Mutational analysis of a minibinder for a Mesorhizobium ABM domain-containing protein

The target is an ABM domain-containing protein from Mesorhizobium.

Target sequence: MIGVLTFLRSQPDRLAQTIDALQNVIAPSLASPGCLAIQLHADPRDACRLMIYEQWLSKTDFDVNGALPQSQRFWQNRSDYLQEDIDIQFFELVADASREGAADIGPPAGNSQPIPRKQPPGRAEASEL

Starting binder sequence: PLRKKRKRKGTLPPLTPAQRAYLEEGYESMEEPYLRAKAQGDPLAEDDARNMDIIDDALDAHA

This is the structural model for those sequences.
């Protein structure tokens, strides 16, 4: 099980379009195998600074979703929306203080947004651990 | 990387019908653009092939 933190910075005049484009990737991603949670956040002090939290059963499941056409479309067009390149960081589950046996397991699987591949700098750099 | 015939049984839990349809529809939508790019010698066809292989391998592993 992995957590994924994705940091993005929208162009100041493109924020609404950036959020809309991200939601078009997030919503379909809930159907992808191994997607447990995906949530889009904005920095309360700078709305153009966005963060996506994702939880996947495996890195492979994350990569599969990134290979899908809607994910690839956002990735290929990201310079139309963003002023900085995308920063994706991968974490493994080390400890879980969630309630076992409770039915409260990531209740709002909100819109999902996998960032398509980190392949532009070669292999997925965040896959090393 | 047109969809390959598979002999291997999956070792992972089966996909739900919705999950399988999601991956299959994604793969199928890539086929014509890939074949067109390949016929034109477009180097981006290699990226499309890699992405299609990733999806196809997932479909096989969960068969």

All structures and changes in binding described here are computed by a model, and none is measured.

1. The binder mutations Y22A and A58S are made together. Y22, in helix 1, lies against target A31, S32 and L68 and hydrogen-bonds to Q70 and the backbone of P28, while A58, in helix 2, touches target V64. The mutant should bind the target less avidly than the running best, here the starting design, and is set aside. It cannot be placed reliably on the target. Losing the large ring probably matters, although the more polar serine may contribute.

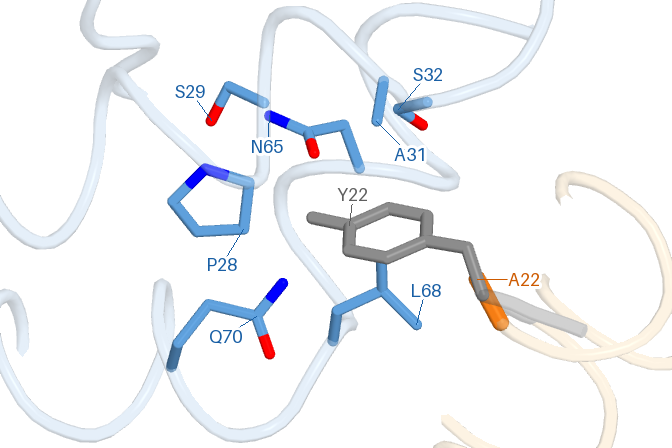
Y22A near target P28, A31, S32, L68 and Q70, with the old side chain in gray, the new one in orange and target residues in blue. Here and below, any dashes link polar atoms that lie close in one sampled model; a bond that most other predictions lack is treated as absent in the text.

2. Y22E replaces the same ring, together with N51S and I55L in helix 2. Binder N51 touches target A67 and hydrogen-bonds to Q72, and binder I55 meets target A67 and L68. Relative to the running best, these mutations are predicted to make a poorer binder, and they are dropped. The binding geometry is uncertain. A carboxylate seems a poor substitute for a ring beside target A31 and L68, but its effect is not isolated.

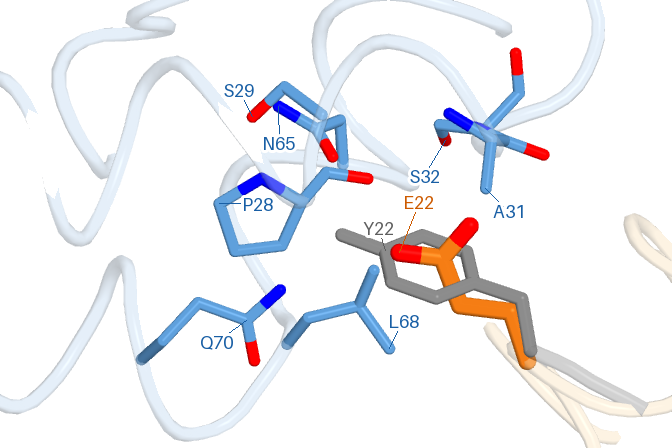
Y22E, overlaid on the earlier pose, near target P28, A31, S32, L68 and Q70.

3. Y22F removes only the hydroxyl of that tyrosine, and D47N neutralizes a helix 2 residue with no steady target contact. The model suggests that the pair leaves affinity higher than before, and the mutant becomes the running best. Binder F22 rests against target P28, A31, S32 and L68 without either hydrogen bond. The site may value the nonpolar ring more than those bonds, though the removal of a negative charge could also help.

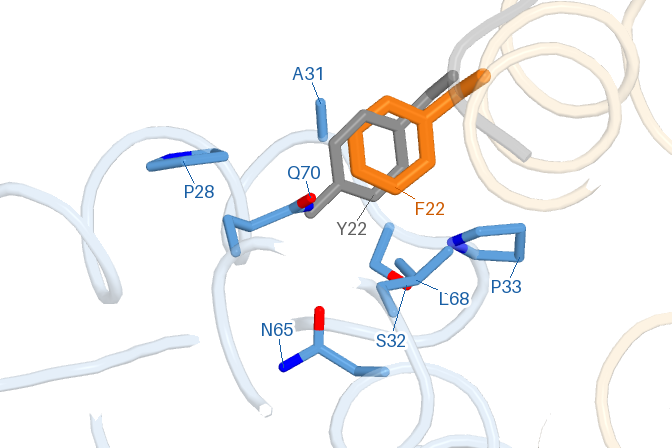
Y22F among target P28, A31, S32, L68 and Q70.

4. G26E adds a side chain in helix 1, where glycine only grazes target L68 and P69, and N51S shortens the residue that reaches target A67 and Q72. Predicted binding is much weaker, and neither mutation is kept. No dependable pose emerges. Serine is probably too short to retain the hydrogen bond to target Q72, but the cause of so large a loss is unclear.

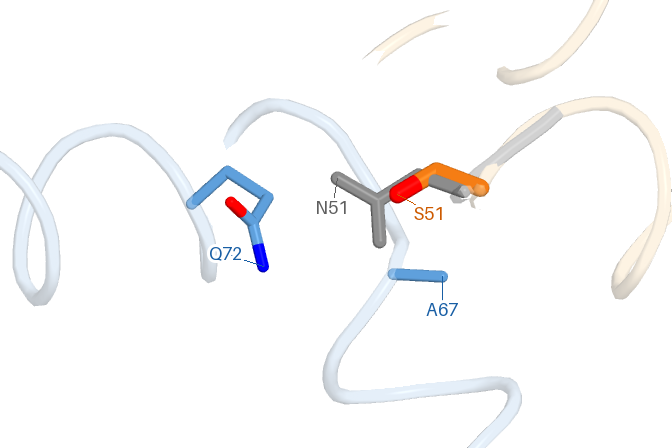
N51S, overlaid on the earlier pose, beside target A67 and Q72.

5. Q19M, M30F and I55L alter binder residues that touch, respectively, target P33, target P69, and target A67 and L68. The mutant should bind about as well as the running best, which is retained. M19 and L55 keep their predecessors' partners, and F30 additionally reaches target L68, while binder L23 loses touch with it. These positions seem to tolerate other nonpolar side chains, unless gains and losses cancel.

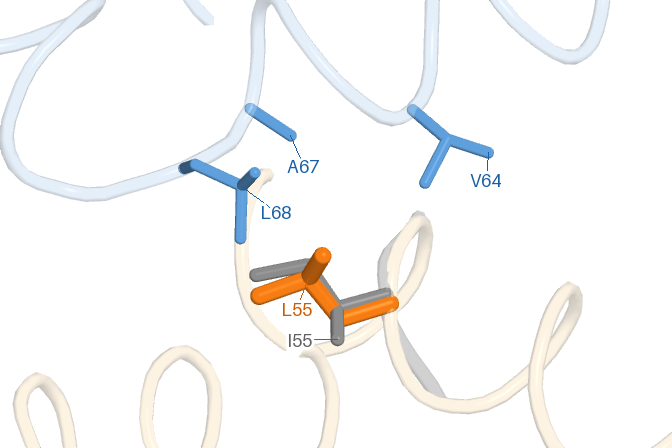
I55L beside target V64, A67 and L68, with the old binder overlaid on the new pose.

6. G26E, at the glycine skirting target L68 and P69, is combined with D53E, which has no steady partner, and A58Y, at the alanine against target V64. Relative to the running best, the mutant is predicted to be a better binder, and all three mutations are carried forward. Binder E26 now lies against target L68 and P69, and binder Y58 covers target P33, T60, D61 and V64 and hydrogen-bonds to D61. E53 makes no steady contact, while binder F22 loses target P28 and binder L23 loses target L68. The added surface at 26 and 58 plausibly outweighs these losses, and G26E is evidently not harmful in every setting.

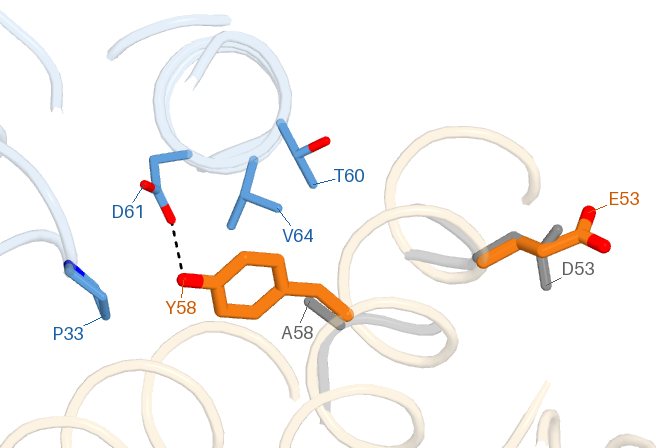
A58Y and D53E, with target P33, T60, D61 and V64 and the old binder overlaid on the new pose.

7. L12K changes a binder loop residue with no steady contact, while N51S and I55V shorten the residues that meet target A67 and Q72, and target L68, respectively. The model suggests that affinity stays about where it was, so the running best stands. Binder S51 gives up target Q72 but touches A67 and hydrogen-bonds to its backbone. V55 only brushes target L68, and K12 has no steady partner. Binder F22 regains target P28, and Y58 loses its packing against target D61. These exchanges may roughly balance.

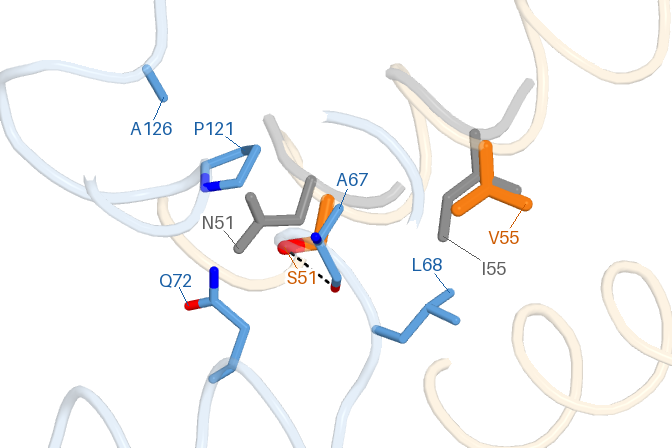
N51S and I55V near target A67, L68 and Q72.

8. The same N51S and I55V, at the residues facing target A67, Q72 and L68, are joined by D48Y, at a helix 2 position without steady contact. Binding is predicted to be stronger, and this mutant becomes the running best. S51 and V55 behave as in mutant 7, as do F22 and Y58, and binder L23 trades target V64 for L68. The comparison with mutant 7 points to D48Y or to keeping L12. Neither Y48 nor L12 steadily touches the target, so the contacts do not explain the gain.

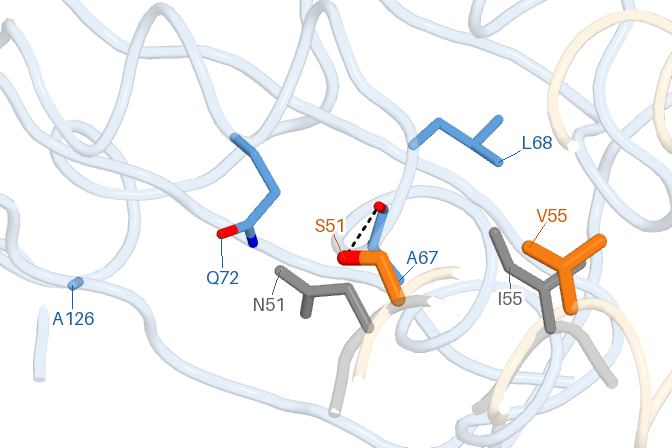
N51S and I55V with target A67, L68 and Q72.

9. F22Y restores the hydroxyl to the ring against target P28, A31, S32 and L68. It comes with N47F, at a residue grazing target Q72 and Q76, and Y58F, at the ring that covers target P33, T60 and V64 and hydrogen-bonds to D61. The mutant should bind far less avidly than the running best and is discarded. Binder Y22 recovers its bonds to target Q70 and the P28 backbone, F47 meets target Q72, and F58 keeps its packing but cannot bond to target D61. Losing that bond and burying a hydroxyl at 22 are both plausible costs.

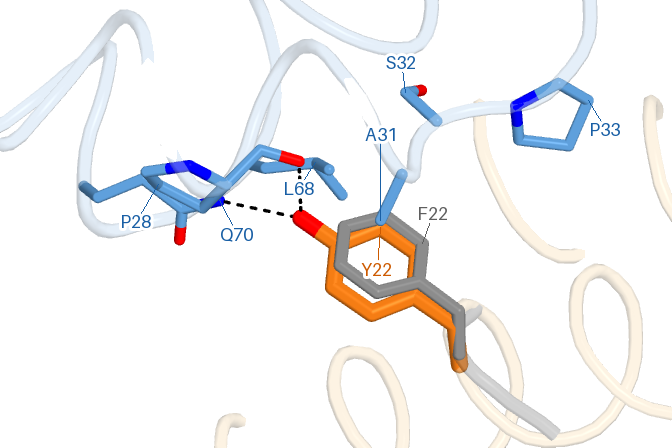
F22Y among target P28, A31, S32, L68 and Q70.

10. E26Y, N47L and S51V replace binder residues that lie against target L68 and P69, skim target Q72 and Q76, and hydrogen-bond to the backbone of target A67, respectively. Relative to the running best, they are expected to make a much poorer binder and are not kept. The model finds no convincing placement. Valine lacks the hydroxyl that serine offers the target backbone, and a ring at 26 may crowd target L68 and P69.

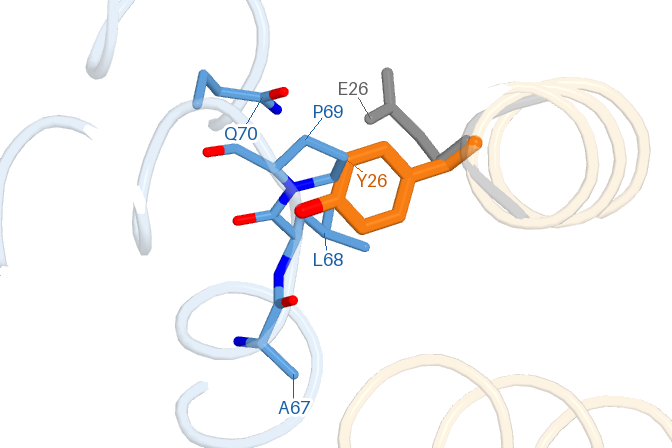
E26Y, overlaid on the earlier pose, near target A67, L68, P69 and Q70.

11. L23M and E26D alter neighbors on helix 1, with L23 touching target P33 and L68, and E26 touching target L68 and P69. L44R changes a helix 2 residue in slight contact with target Q76. The model suggests that affinity ends far lower than before, and the running best is unchanged. The pose is unreliable. Aspartate keeps the charge but holds it on a shorter stem, which may suit the nonpolar target L68 and P69 less well, though either accompanying mutation could be responsible.

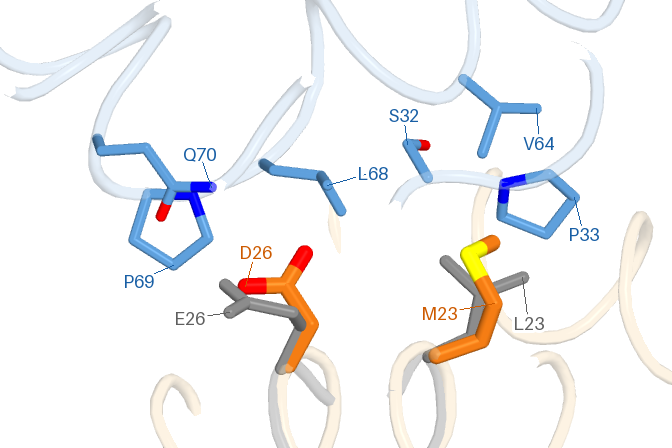
E26D and L23M, overlaid on the earlier pose, near target P33, V64, L68 and P69.

12. K5R, at a binder loop position without steady contact, accompanies F22Y, at the ring beside target P28, A31, S32 and L68, and E26A, at the glutamate over target L68 and P69. Computed binding is weaker, and the mutant is set aside. The binder shifts on the target. Y22 again forms both hydrogen bonds, A26 scarcely reaches target L68 and P69, and R5 finds no steady partner. The polar bonds apparently fail to repay the thinner packing.

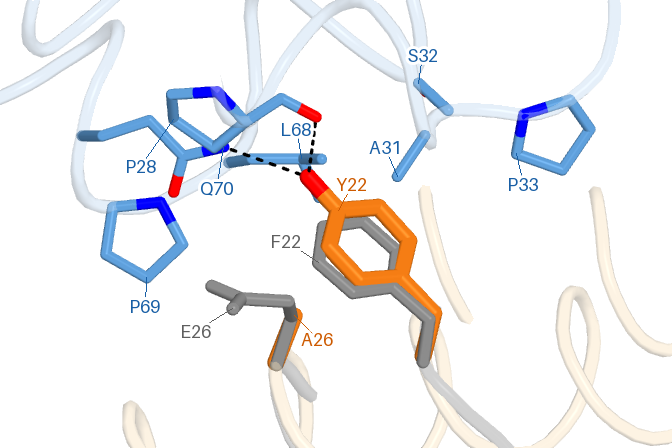
F22Y and E26A near target P28, A31, L68, P69 and Q70, with the old binder overlaid on the new pose.

13. F22Y and E26W enlarge the binder residues that flank target L68, and L44F replaces the leucine grazing target Q76. The mutant should bind far less avidly than the running best and is dropped. Its position on the target cannot be established. Together with mutant 10, this suggests that position 26 has little room for an aromatic ring, although neither mutant tests that alone.

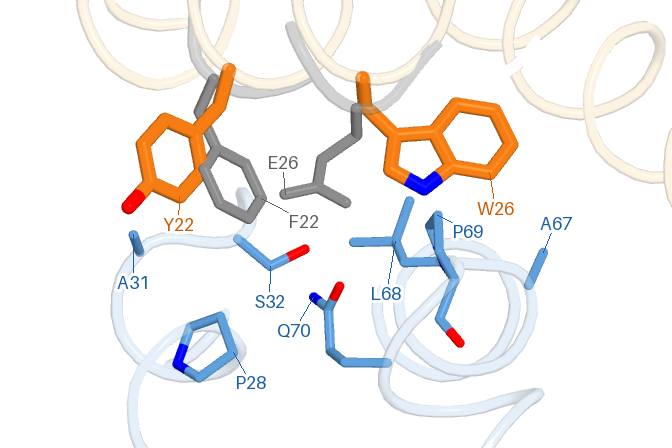
F22Y and E26W, overlaid on the earlier pose, near target P28, A31, L68, P69 and Q70.

14. M30N, L44G and Y58F change the binder residues that rest on target P69, skim target Q76, and cover target P33, T60 and V64 while bonding to D61. Relative to the running best, they are predicted to make a much poorer binder, and none is retained. No trustworthy complex results. Each has a conceivable cost: asparagine is a polar partner for target P69, glycine can destabilize helix 2, and phenylalanine cannot hydrogen-bond to target D61.

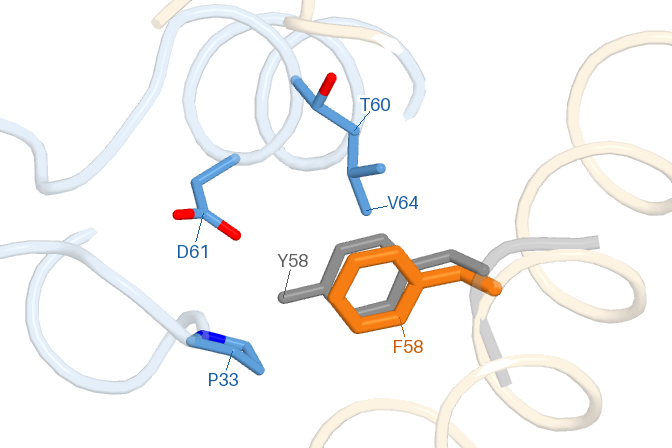
Y58F, overlaid on the earlier pose, beside target P33, T60, D61 and V64.

15. F22Y and E26A, on either side of target L68, are combined with N47F, at the asparagine near target Q72 and Q76. The model suggests that affinity is left far lower than before, so the running best stands. Y22 and A26 make the same contacts as in mutant 12, and F47 only brushes the two target glutamines. Binder L23 gains target V64, and Y58 gains packing against target D61. The steeper loss than in mutant 12 hints that N47F is unfavorable, or that K5R helped there, but the contacts do not show why.

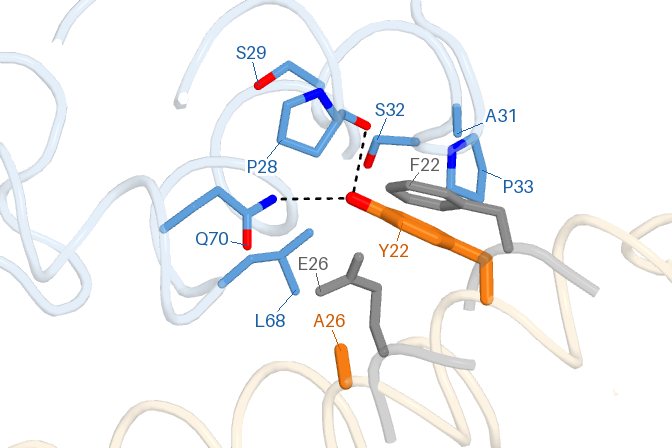
F22Y and E26A near target P28, A31, S32, L68 and Q70.

16. L15S, N47L and V55G replace a binder loop residue against target P33 and helix 2 residues in light contact with target Q72 and Q76, and with target L68. Predicted binding is much weaker, and the mutations are discarded. The model cannot settle on a pose. Serine probably gives up nonpolar cover of target P33, and glycine may loosen the helix, but their shares cannot be separated from that of N47L.

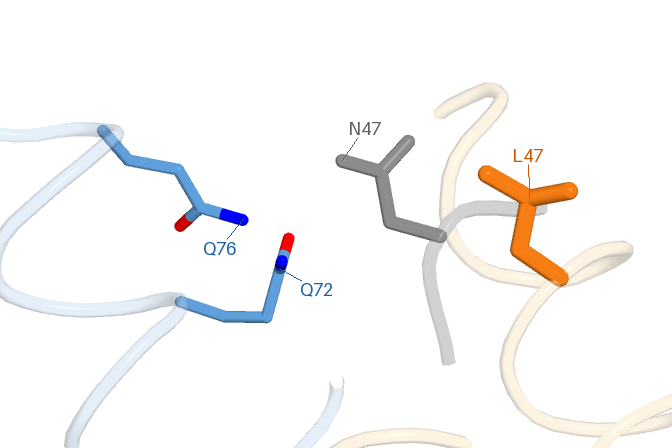
N47L, overlaid on the earlier pose, near target Q72 and Q76.

The best design overall is mutant 8, which carries Y22F, G26E, D47N, D48Y, N51S, D53E, I55V and A58Y. It is predicted to bind far more strongly than the starting design, and its interface is modelled with confidence.

Final binder sequence: PLRKKRKRKGTLPPLTPAQRAFLEEEYESMEEPYLRAKAQGDPLAENYARSMEIVDDYLDAHA

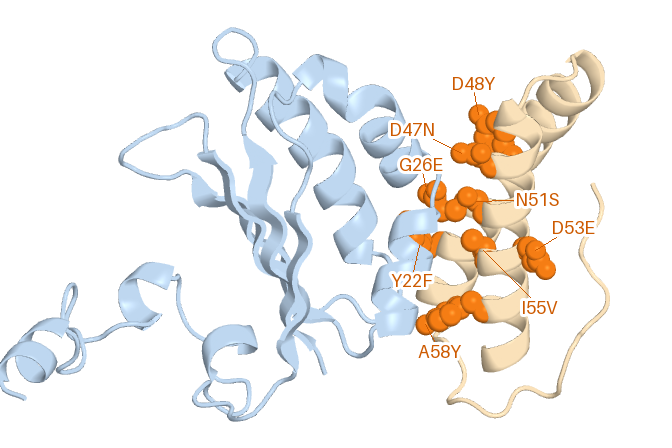
The final complex, with the target in pale blue, the binder in pale orange and the side chains that differ from the start as orange spheres.

The predictions favor a binder that covers the largely nonpolar surface formed by target P33, V64, A67, L68 and P69. On helix 1, they favor phenylalanine at 22 against target P28, A31, S32 and L68, glutamate at 26, probably for its long stem over target L68 and P69, and a nonpolar residue at 30 on target P69. Binder L15, Q19 and L23 enclose target P33. On helix 2, they favor tyrosine at 58, which combines broad packing with a hydrogen bond to target D61, and I54 lies against target V64 and A67. Serine at 51 can bond to the backbone of target A67, but its success depends on the accompanying residues, and position 55 accepts isoleucine, leucine or valine.

The predictions disfavor removing the ring at 22 or restoring its hydroxyl, shortening E26 or making it aromatic, removing the hydroxyl at 58, placing large nonpolar residues at 47, and introducing glycine into helix 2. Because every mutant carries several mutations, these preferences are inferences from combinations rather than established effects of single residues.